# Fitting a minibinder to a mixed surface on uronate isomerase

This site on bacterial uronate isomerase sets aromatic and aliphatic side chains right beside charged ones. A binder has to cover the nonpolar surface while leaving the neighbouring charges with either water or a partner. The starting design is a 64-residue minibinder with two helices.

Target sequence: MPIIDYHCHLSPKEIYENKTFATITEAWLYGDHYKWRIMRANGIEERCITGNASDEEKFFAWAKTVPMAIGNPLYSWTHLELQRWFGIYDVLNEKTAPEIWEKTNELLQGEGFGARDRQHAELIQDLHHTKPQL

Starting binder: SDFDFEKITEEEMNELMEEMYEDMLDEYEFLRKQSGNSKYADAVFQRKRDRAMDMWDDFMEAKQ

Predicted complex (target, then binder):
Amino acid sequence: MPIIDYHCHLSPKEIYENKTFATITEAWLYGDHYKWRIMRANGIEERCITGNASDEEKFFAWAKTVPMAIGNPLYSWTHLELQRWFGIYDVLNEKTAPEIWEKTNELLQGEGFGARDRQHAELIQDLHHTKPQL
Amino acid sequence: SDFDFEKITEEEMNELMEEMYEDMLDEYEFLRKQSGNSKYADAVFQRKRDRAMDMWDDFMEAKQ
Repeated sequence: MPIIDYHCHLSPKEIYENKTFATITEAWLYGDHYKWRIMRANGIEERCITGNASDEEKFFAWAKTVPMAIGNPLYSWTHLELQRWFGIYDVLNEKTAPEIWEKTNELLQGEGFGARDRQHAELIQDLHHTKPQL
Repeated sequence: SDFDFEKITEEEMNELMEEMYEDMLDEYEFLRKQSGNSKYADAVFQRKRDRAMDMWDDFMEAKQ
């Protein structure tokens, strides 16, 4: 099914902005100063926040932080997105992180199990697309 | 003052923040479907997210 919707009003930049995120880390953590400050407050090393750690390492560092963030709105907000956008009702922590890492990344790349999962992944990609500024 | 802190507990504030986010997600989905203009929906969501986090920061500062 072709999804190419070429129109003379679309610029290359707008087409580029519609690309899928490579990982859930890119969607959730890149440029998220609110999450970064919680990670720092809970002893996560800067390499795993803004430094050169892999996206998987950064996601696991966030997952390690989440149980310690119960008193912060980002705890519930993280789980609301998992539930509403990814269909995941598990609590995010070090134990569940490997499975959540794989499922969210599959959904973000269009490898989800149904059209609703892909629609939600498209919505969350649109929602987070504007986070980083130059 | 101490009275302000006793009237709104951290747990109650977290419940309000959660309810606000549910409303924000509902509004985003509605605006995306209703307007067909993702830029407007994105702007509304980001503004409300920023305001919610500012409100949380003010609450936490007042508790200290």

All structures and effects on binding described here are computational predictions, not measurements. Each variant is built from the best design so far, called the incumbent, and compared with it.

## E18Y + Y28L

Following E18Y + Y28L, the complex shows greatly impaired binding in the prediction. Both positions lie in binder helix 1. In the incumbent, E18 rests against target S76, while Y28 lies against target W85, L123 and L127 and hydrogen-bonds to the L127 backbone.

The variant cannot be placed reliably on the target. Tyrosine may be too bulky at position 18, and leucine cannot supply the hydrogen bond at 28, but their effects are not separable.

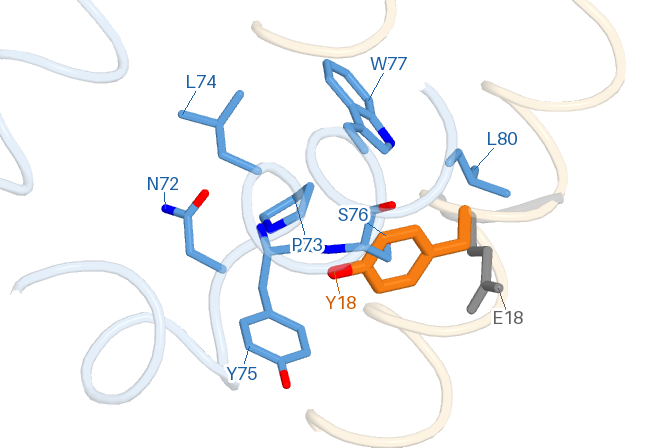
E18Y near target S76, W77 and L80, with the old side chain in gray, the new one in orange and target residues in blue. Dashes in these pictures mark polar contacts in a single prediction; the text follows the consensus of the predictions, so the two can differ.

## L25P

The L25P variant is predicted to bind far less strongly than the incumbent. Binder L25 sits within helix 1 and contacts target R84 and W85. With proline there, no dependable binding arrangement emerges. Proline lacks the backbone NH that a helix needs, so it probably distorts the segment that presents much of the interface.

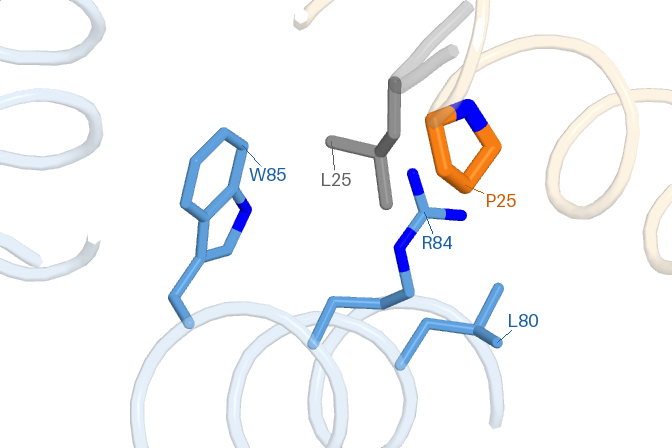
L25P beside target L80, R84 and W85.

## N14T + F45Y

Computed for N14T + F45Y: weaker binding to the target. Binder N14, in helix 1, hydrogen-bonds to the backbone of target G71, and binder F45, in helix 2, touches target L127. Neither replacement keeps a consistent contact. The binder moves, bringing its L25 to target L80 and its N37 and S38 to target K19. Threonine may be too short to reach G71, although the added hydroxyl at position 45 could also be responsible.

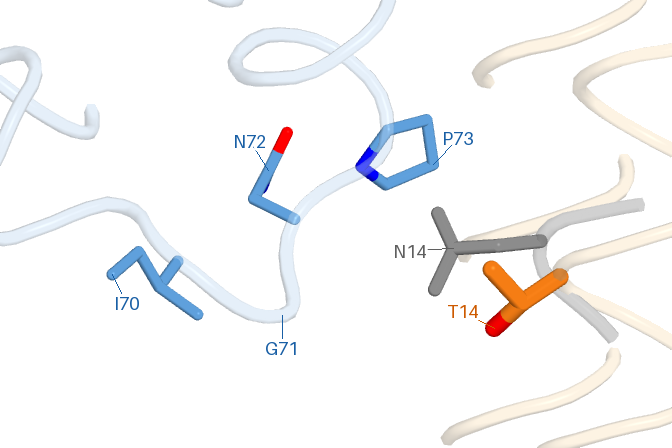
N14T beside target I70, G71, N72 and P73.

## E18L + E29D

The helix 1 replacements E18L + E29D in the binder weaken predicted binding. L18 only grazes target S76, where E18 sits in closer contact. Binder E29 forms a salt bridge with target R84 and leans on W85, whereas D29 hydrogen-bonds to target W85 and H120 in a shifted complex.

Aspartate keeps the charge but is one methylene shorter, which may cost it the reach to R84. A new salt bridge from binder R32 to target D117 does not rescue the pair.

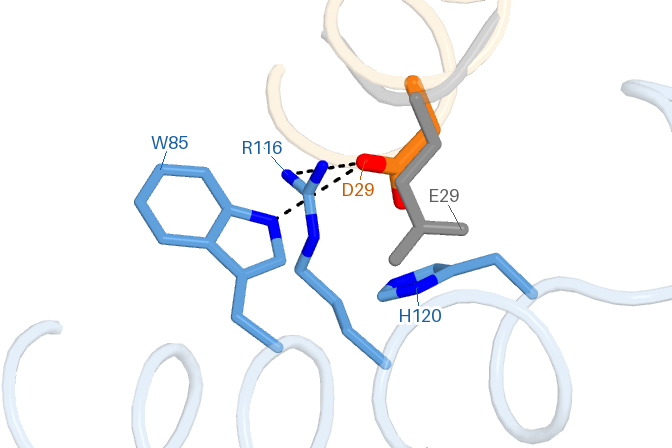
E29D with target W85, R116 and H120.

## L25R

Following L25R, the modelled complex shows severely impaired binding. The arginine keeps leucine's contact with target W85 but not with R84. As the binder repositions, its D26 and E29 lose their salt bridges to target R84, and its E22 leaves target L80 to pair with R84 instead. A positive charge so close to that target arginine plausibly disrupts the acidic groups arranged around it.

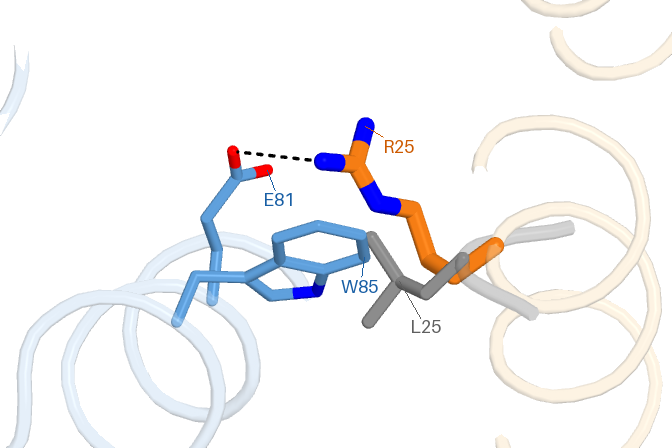
L25R with target E81 and W85.

## M17E

The M17E variant is expected to bind much less strongly than the incumbent. Binder M17, in helix 1, nestles against target P73 and W77, and its backbone hydrogen-bonds to W77. The variant has no trustworthy placement. The likely reason is that a carboxylate must shed water to sit against these largely nonpolar rings and receives little in return.

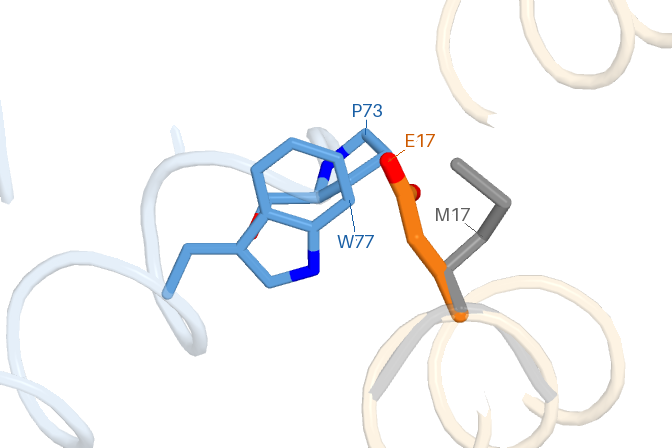
M17E next to target P73 and W77.

## F30Y

Computed for F30Y: tighter binding to the target. Neither phenylalanine nor tyrosine at this helix 1 position touches the target consistently, so the contacts do not explain the gain. The hydroxyl might suit an exposed position on the binder, but that is conjecture. F30Y is carried forward in the new incumbent.

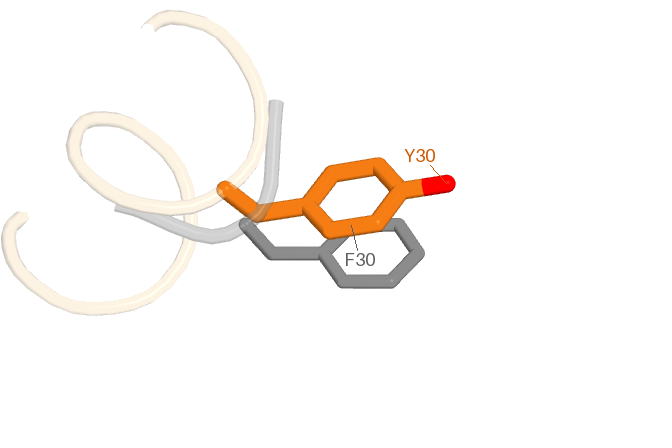
F30Y, with no target residue near enough to be drawn.

## Y28R + D42V

The paired replacements Y28R + D42V in the binder leave predicted binding about as it is. Position 28 trades its packing around target W85 and L127 for a salt bridge with target E81. In helix 2, D42 merely brushes the target, while V42 meets target F21.

The binder shifts, gaining hydrogen bonds to the backbone of target I15 and G112 but losing others of its contacts, including the bond from its N14 to target G71. Gains and losses may roughly cancel, and neither replacement is kept.

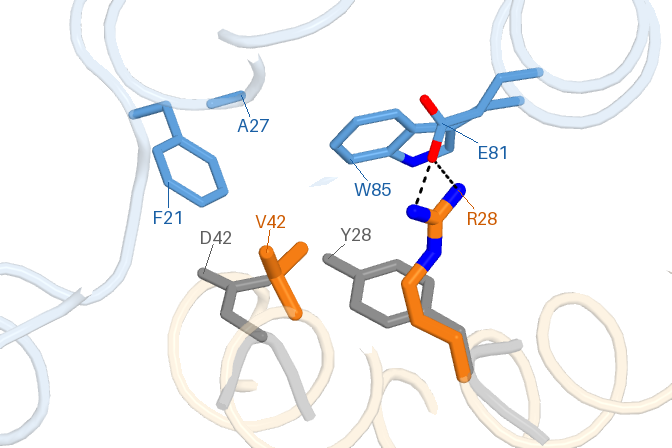
Y28R + D42V with target F21, A27, E81 and W85.

## W56N

Following W56N, the complex shows sharply impaired predicted binding. Binder W56, in helix 2, covers G71 and P73 in a target loop, and the variant finds no convincing position on the target. Glycine and proline offer a surface well suited to a broad, flat ring, which a small polar amide probably cannot cover.

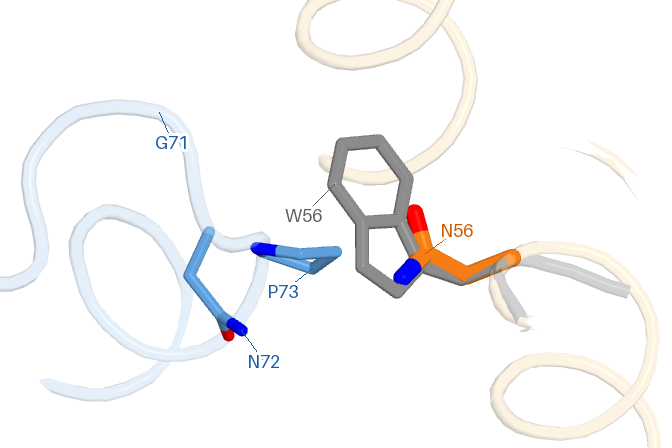
W56N beside target G71, N72 and P73.

## L25M + K39E

The L25M + K39E variant is predicted to bind more strongly than the incumbent. Binder M25 retains leucine's contacts with target R84 and W85 and extends to L80 and E81. Position 39, in helix 2, has no lasting target contact with either charge.

The binder settles differently: its F45 reaches target W85, and hydrogen bonds involving backbone atoms link its E22 to target R84 and its K33 to target H7. Methionine's longer, unbranched chain may fit this part of the target helix better, though a contribution from the charge reversal cannot be excluded. Both replacements join F30Y in the incumbent.

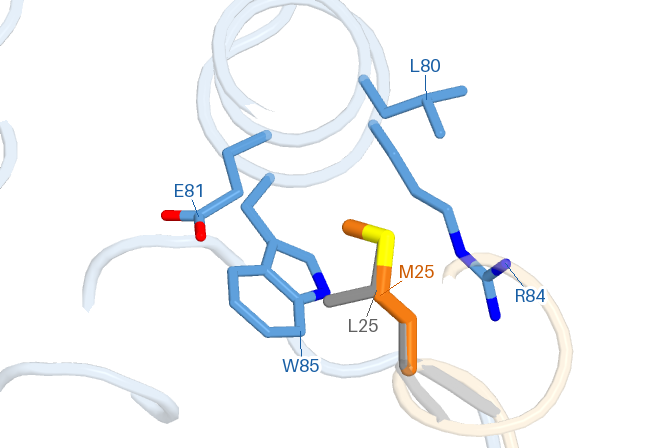
L25M with target L80, E81, R84 and W85.

## N14Q + D42Y

Computed for N14Q + D42Y: essentially unaltered binding. Binder Q14 preserves the hydrogen bond to the target G71 backbone, consistent with either amide serving there. Y42 lies against target Y16 and F21, whereas D42 only skims K19. The binder also moves, parting its K33 from target H7 and its W56 from target G71, which may offset the new aromatic contacts. The incumbent stays.

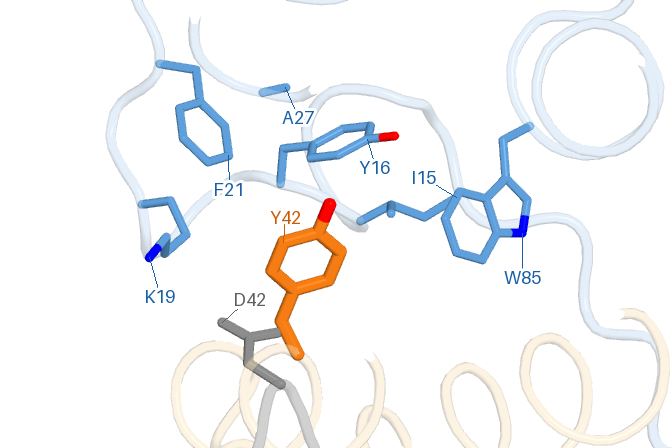
D42Y near target Y16, K19 and F21.

## E18I + E22I

The acid-to-isoleucine replacements E18I + E22I in the binder leave modelled binding much as it is. I18 makes fuller contact with target S76 than E18 does. I22 stays against target L80, but the backbone hydrogen bond between position 22 and target R84 is gone. Neither helix 1 charge appears essential, yet the extra nonpolar surface brings no clear benefit, and the pair is not retained.

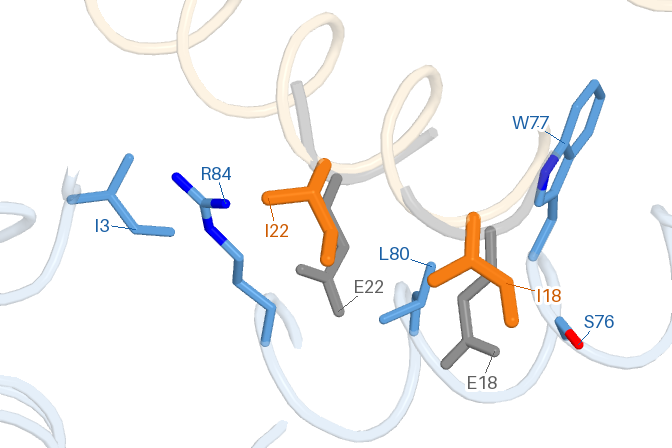
E18I + E22I with target S76, W77, L80 and R84.

## N14Q + E18I

Following N14Q + E18I, the complex shows roughly unchanged predicted binding. Binder Q14 again bonds to the target G71 backbone, and I18 again meets target S76. In the shifted complex, binder M53 gains target P73 and L74, while the hydrogen bonds from binder K33 and D50 to target H7 and Y34 disappear. Contacts seem to be redistributed without a net gain, and the incumbent stands.

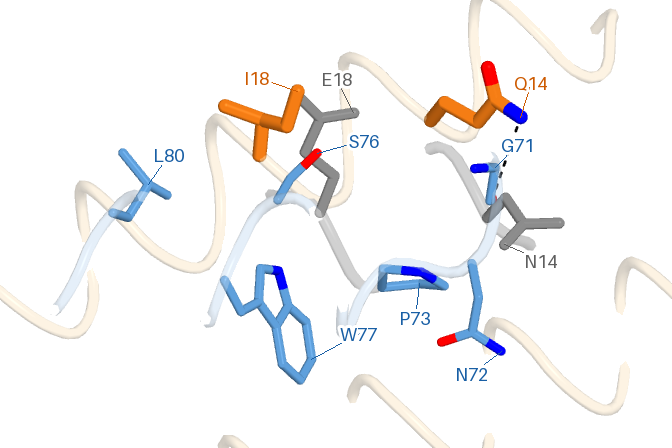
N14Q + E18I with target G71, P73, S76 and W77.

## E10R + M53G

The E10R + M53G variant is computed to bind far less strongly than the incumbent. Binder E10, in helix 1, hardly reaches target G71, whereas M53, in helix 2, presses against target Y34 and W77. No reliable complex is obtained for the variant. Glycine removes that side chain and tends to destabilize helices, making M53G the likelier cause, although it is not tested alone.

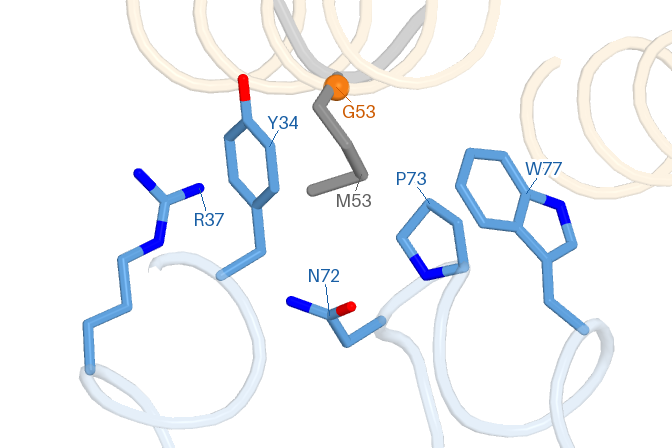
M53G near target Y34, R37, P73 and W77.

## F5L

Computed for F5L: about the same binding to the target. Position 5 lies in a binder loop and makes no persistent target contact with either side chain. The binder shifts and loses the bond from its K33 to the target H7 backbone, which suggests that this bond contributes little. F5L is not carried forward.

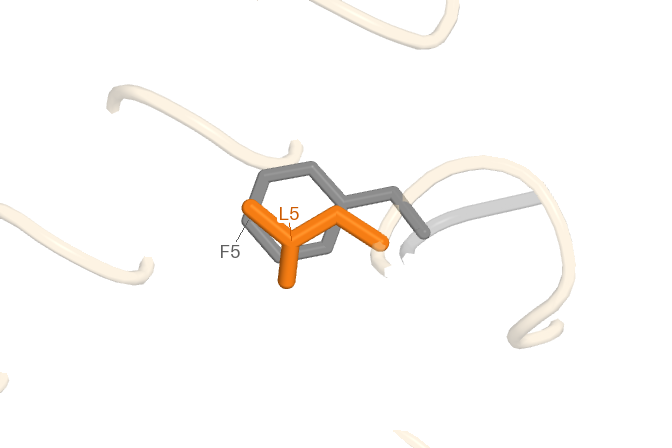
F5L, with no target residue within drawing range.

## Y21K + K33E

The charge-altering replacements Y21K + K33E in the binder are predicted to weaken binding. Binder Y21, in helix 1, lies across target W77, L80 and E81 and hydrogen-bonds to E81. K21 touches the same residues and forms a salt bridge with E81. As the binder shifts, E33 loses lysine's contacts with target H7 and C8 and only grazes L10.

A slender lysine may cover this patch less well than a ring, even with a charge partner. The replacement at position 33 could share the blame.

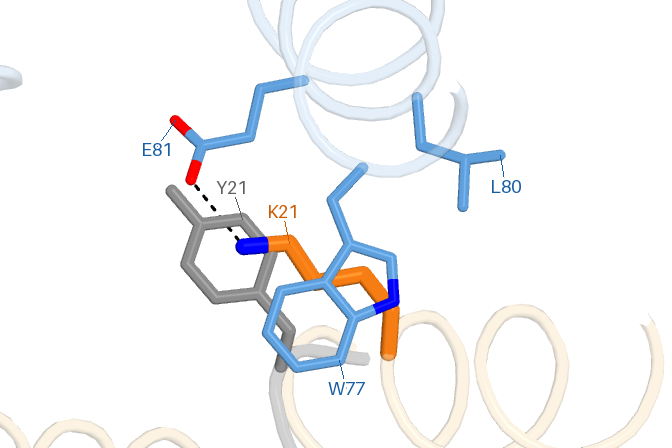
Y21K with target W77, L80 and E81.

## R51E

Following R51E, the modelled complex shows practically unchanged binding. Neither arginine nor glutamate at this helix 2 position engages the target steadily, which probably explains why the charge can be reversed. The incumbent keeps R51.

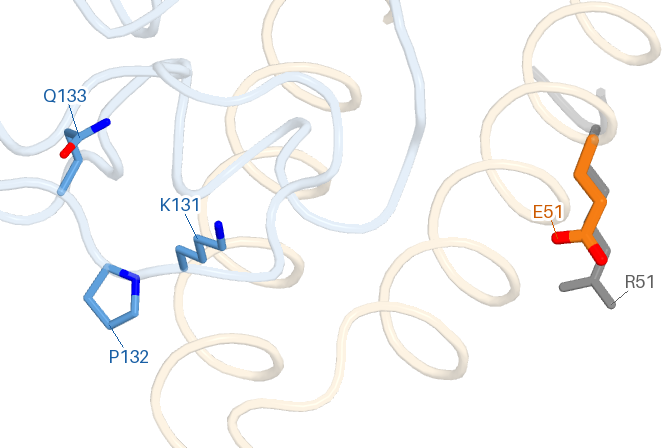
R51E with target K131, P132 and Q133.

## E29F

The E29F variant is predicted to bind far less strongly than the incumbent. Binder E29 forms a salt bridge with target R84, hydrogen-bonds to W85 and touches L10. F29 instead lies against target W85, D117, H120 and A121. The displaced binder gains salt bridges from its E22 to target R84 and its R32 to target D117, but loses hydrogen bonds elsewhere.

As in the variant containing E29D, position 29 no longer pairs with R84. This suggests that both the charge and the reach of glutamate matter, and that fresh packing does not substitute for them.

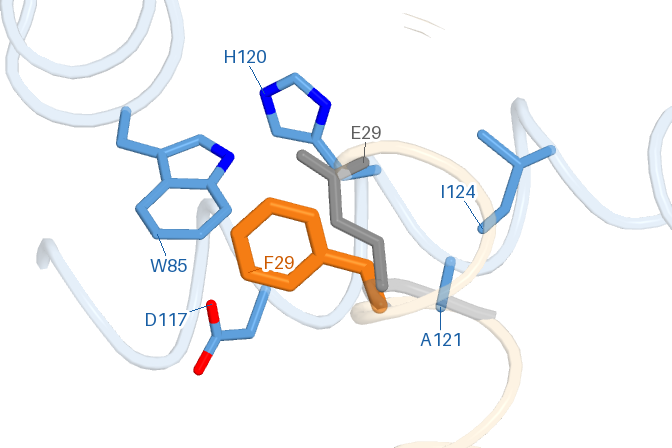
E29F with target W85, D117, H120 and A121.

## L25M + F30Y + K39E

The best design overall carries L25M + F30Y + K39E. Its interface is modelled with confidence, and its predicted binding is far better than that of the starting design.

Final binder: SDFDFEKITEEEMNELMEEMYEDMMDEYEYLRKQSGNSEYADAVFQRKRDRAMDMWDDFMEAKQ

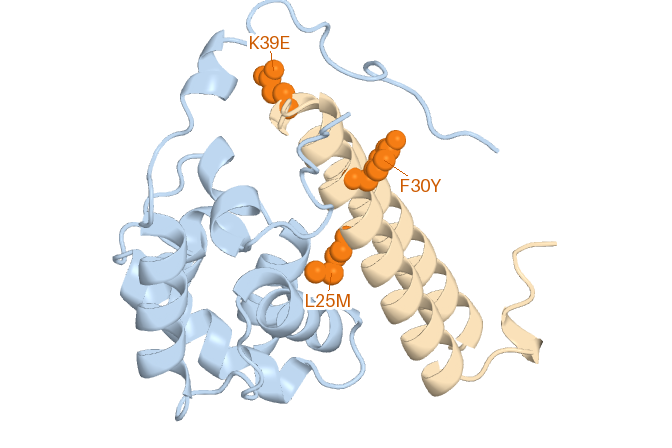
The whole final complex, with the target in pale blue, the binder in pale orange and the side chains of L25M + F30Y + K39E as orange spheres.

## What this target wants from a binder

The predictions favor large, mostly nonpolar side chains over the target surface formed by G71, P73, W77 and Y34. Binder M17 and W56 have the clearest support, from single replacements, while the case for M53 and the neighbouring Y21 rests on paired ones. Along target L80 to W85, the favored arrangement is a flexible nonpolar residue at binder position 25, with D26 and E29 pairing with target R84.

An amide at binder position 14 can bond to the target G71 backbone. Binder R49 and D57 form salt bridges with target D32 and R37, though their importance is untested. Binder positions 5, 18, 22, 42 and 51 accept some replacements with little predicted effect.

The predictions argue against proline or arginine at position 25, an acid at 17, a small polar residue at 56 and phenylalanine at 29, and probably against glycine at 53. New contacts at the rim are no reason to give up the central packing or the acids around target R84.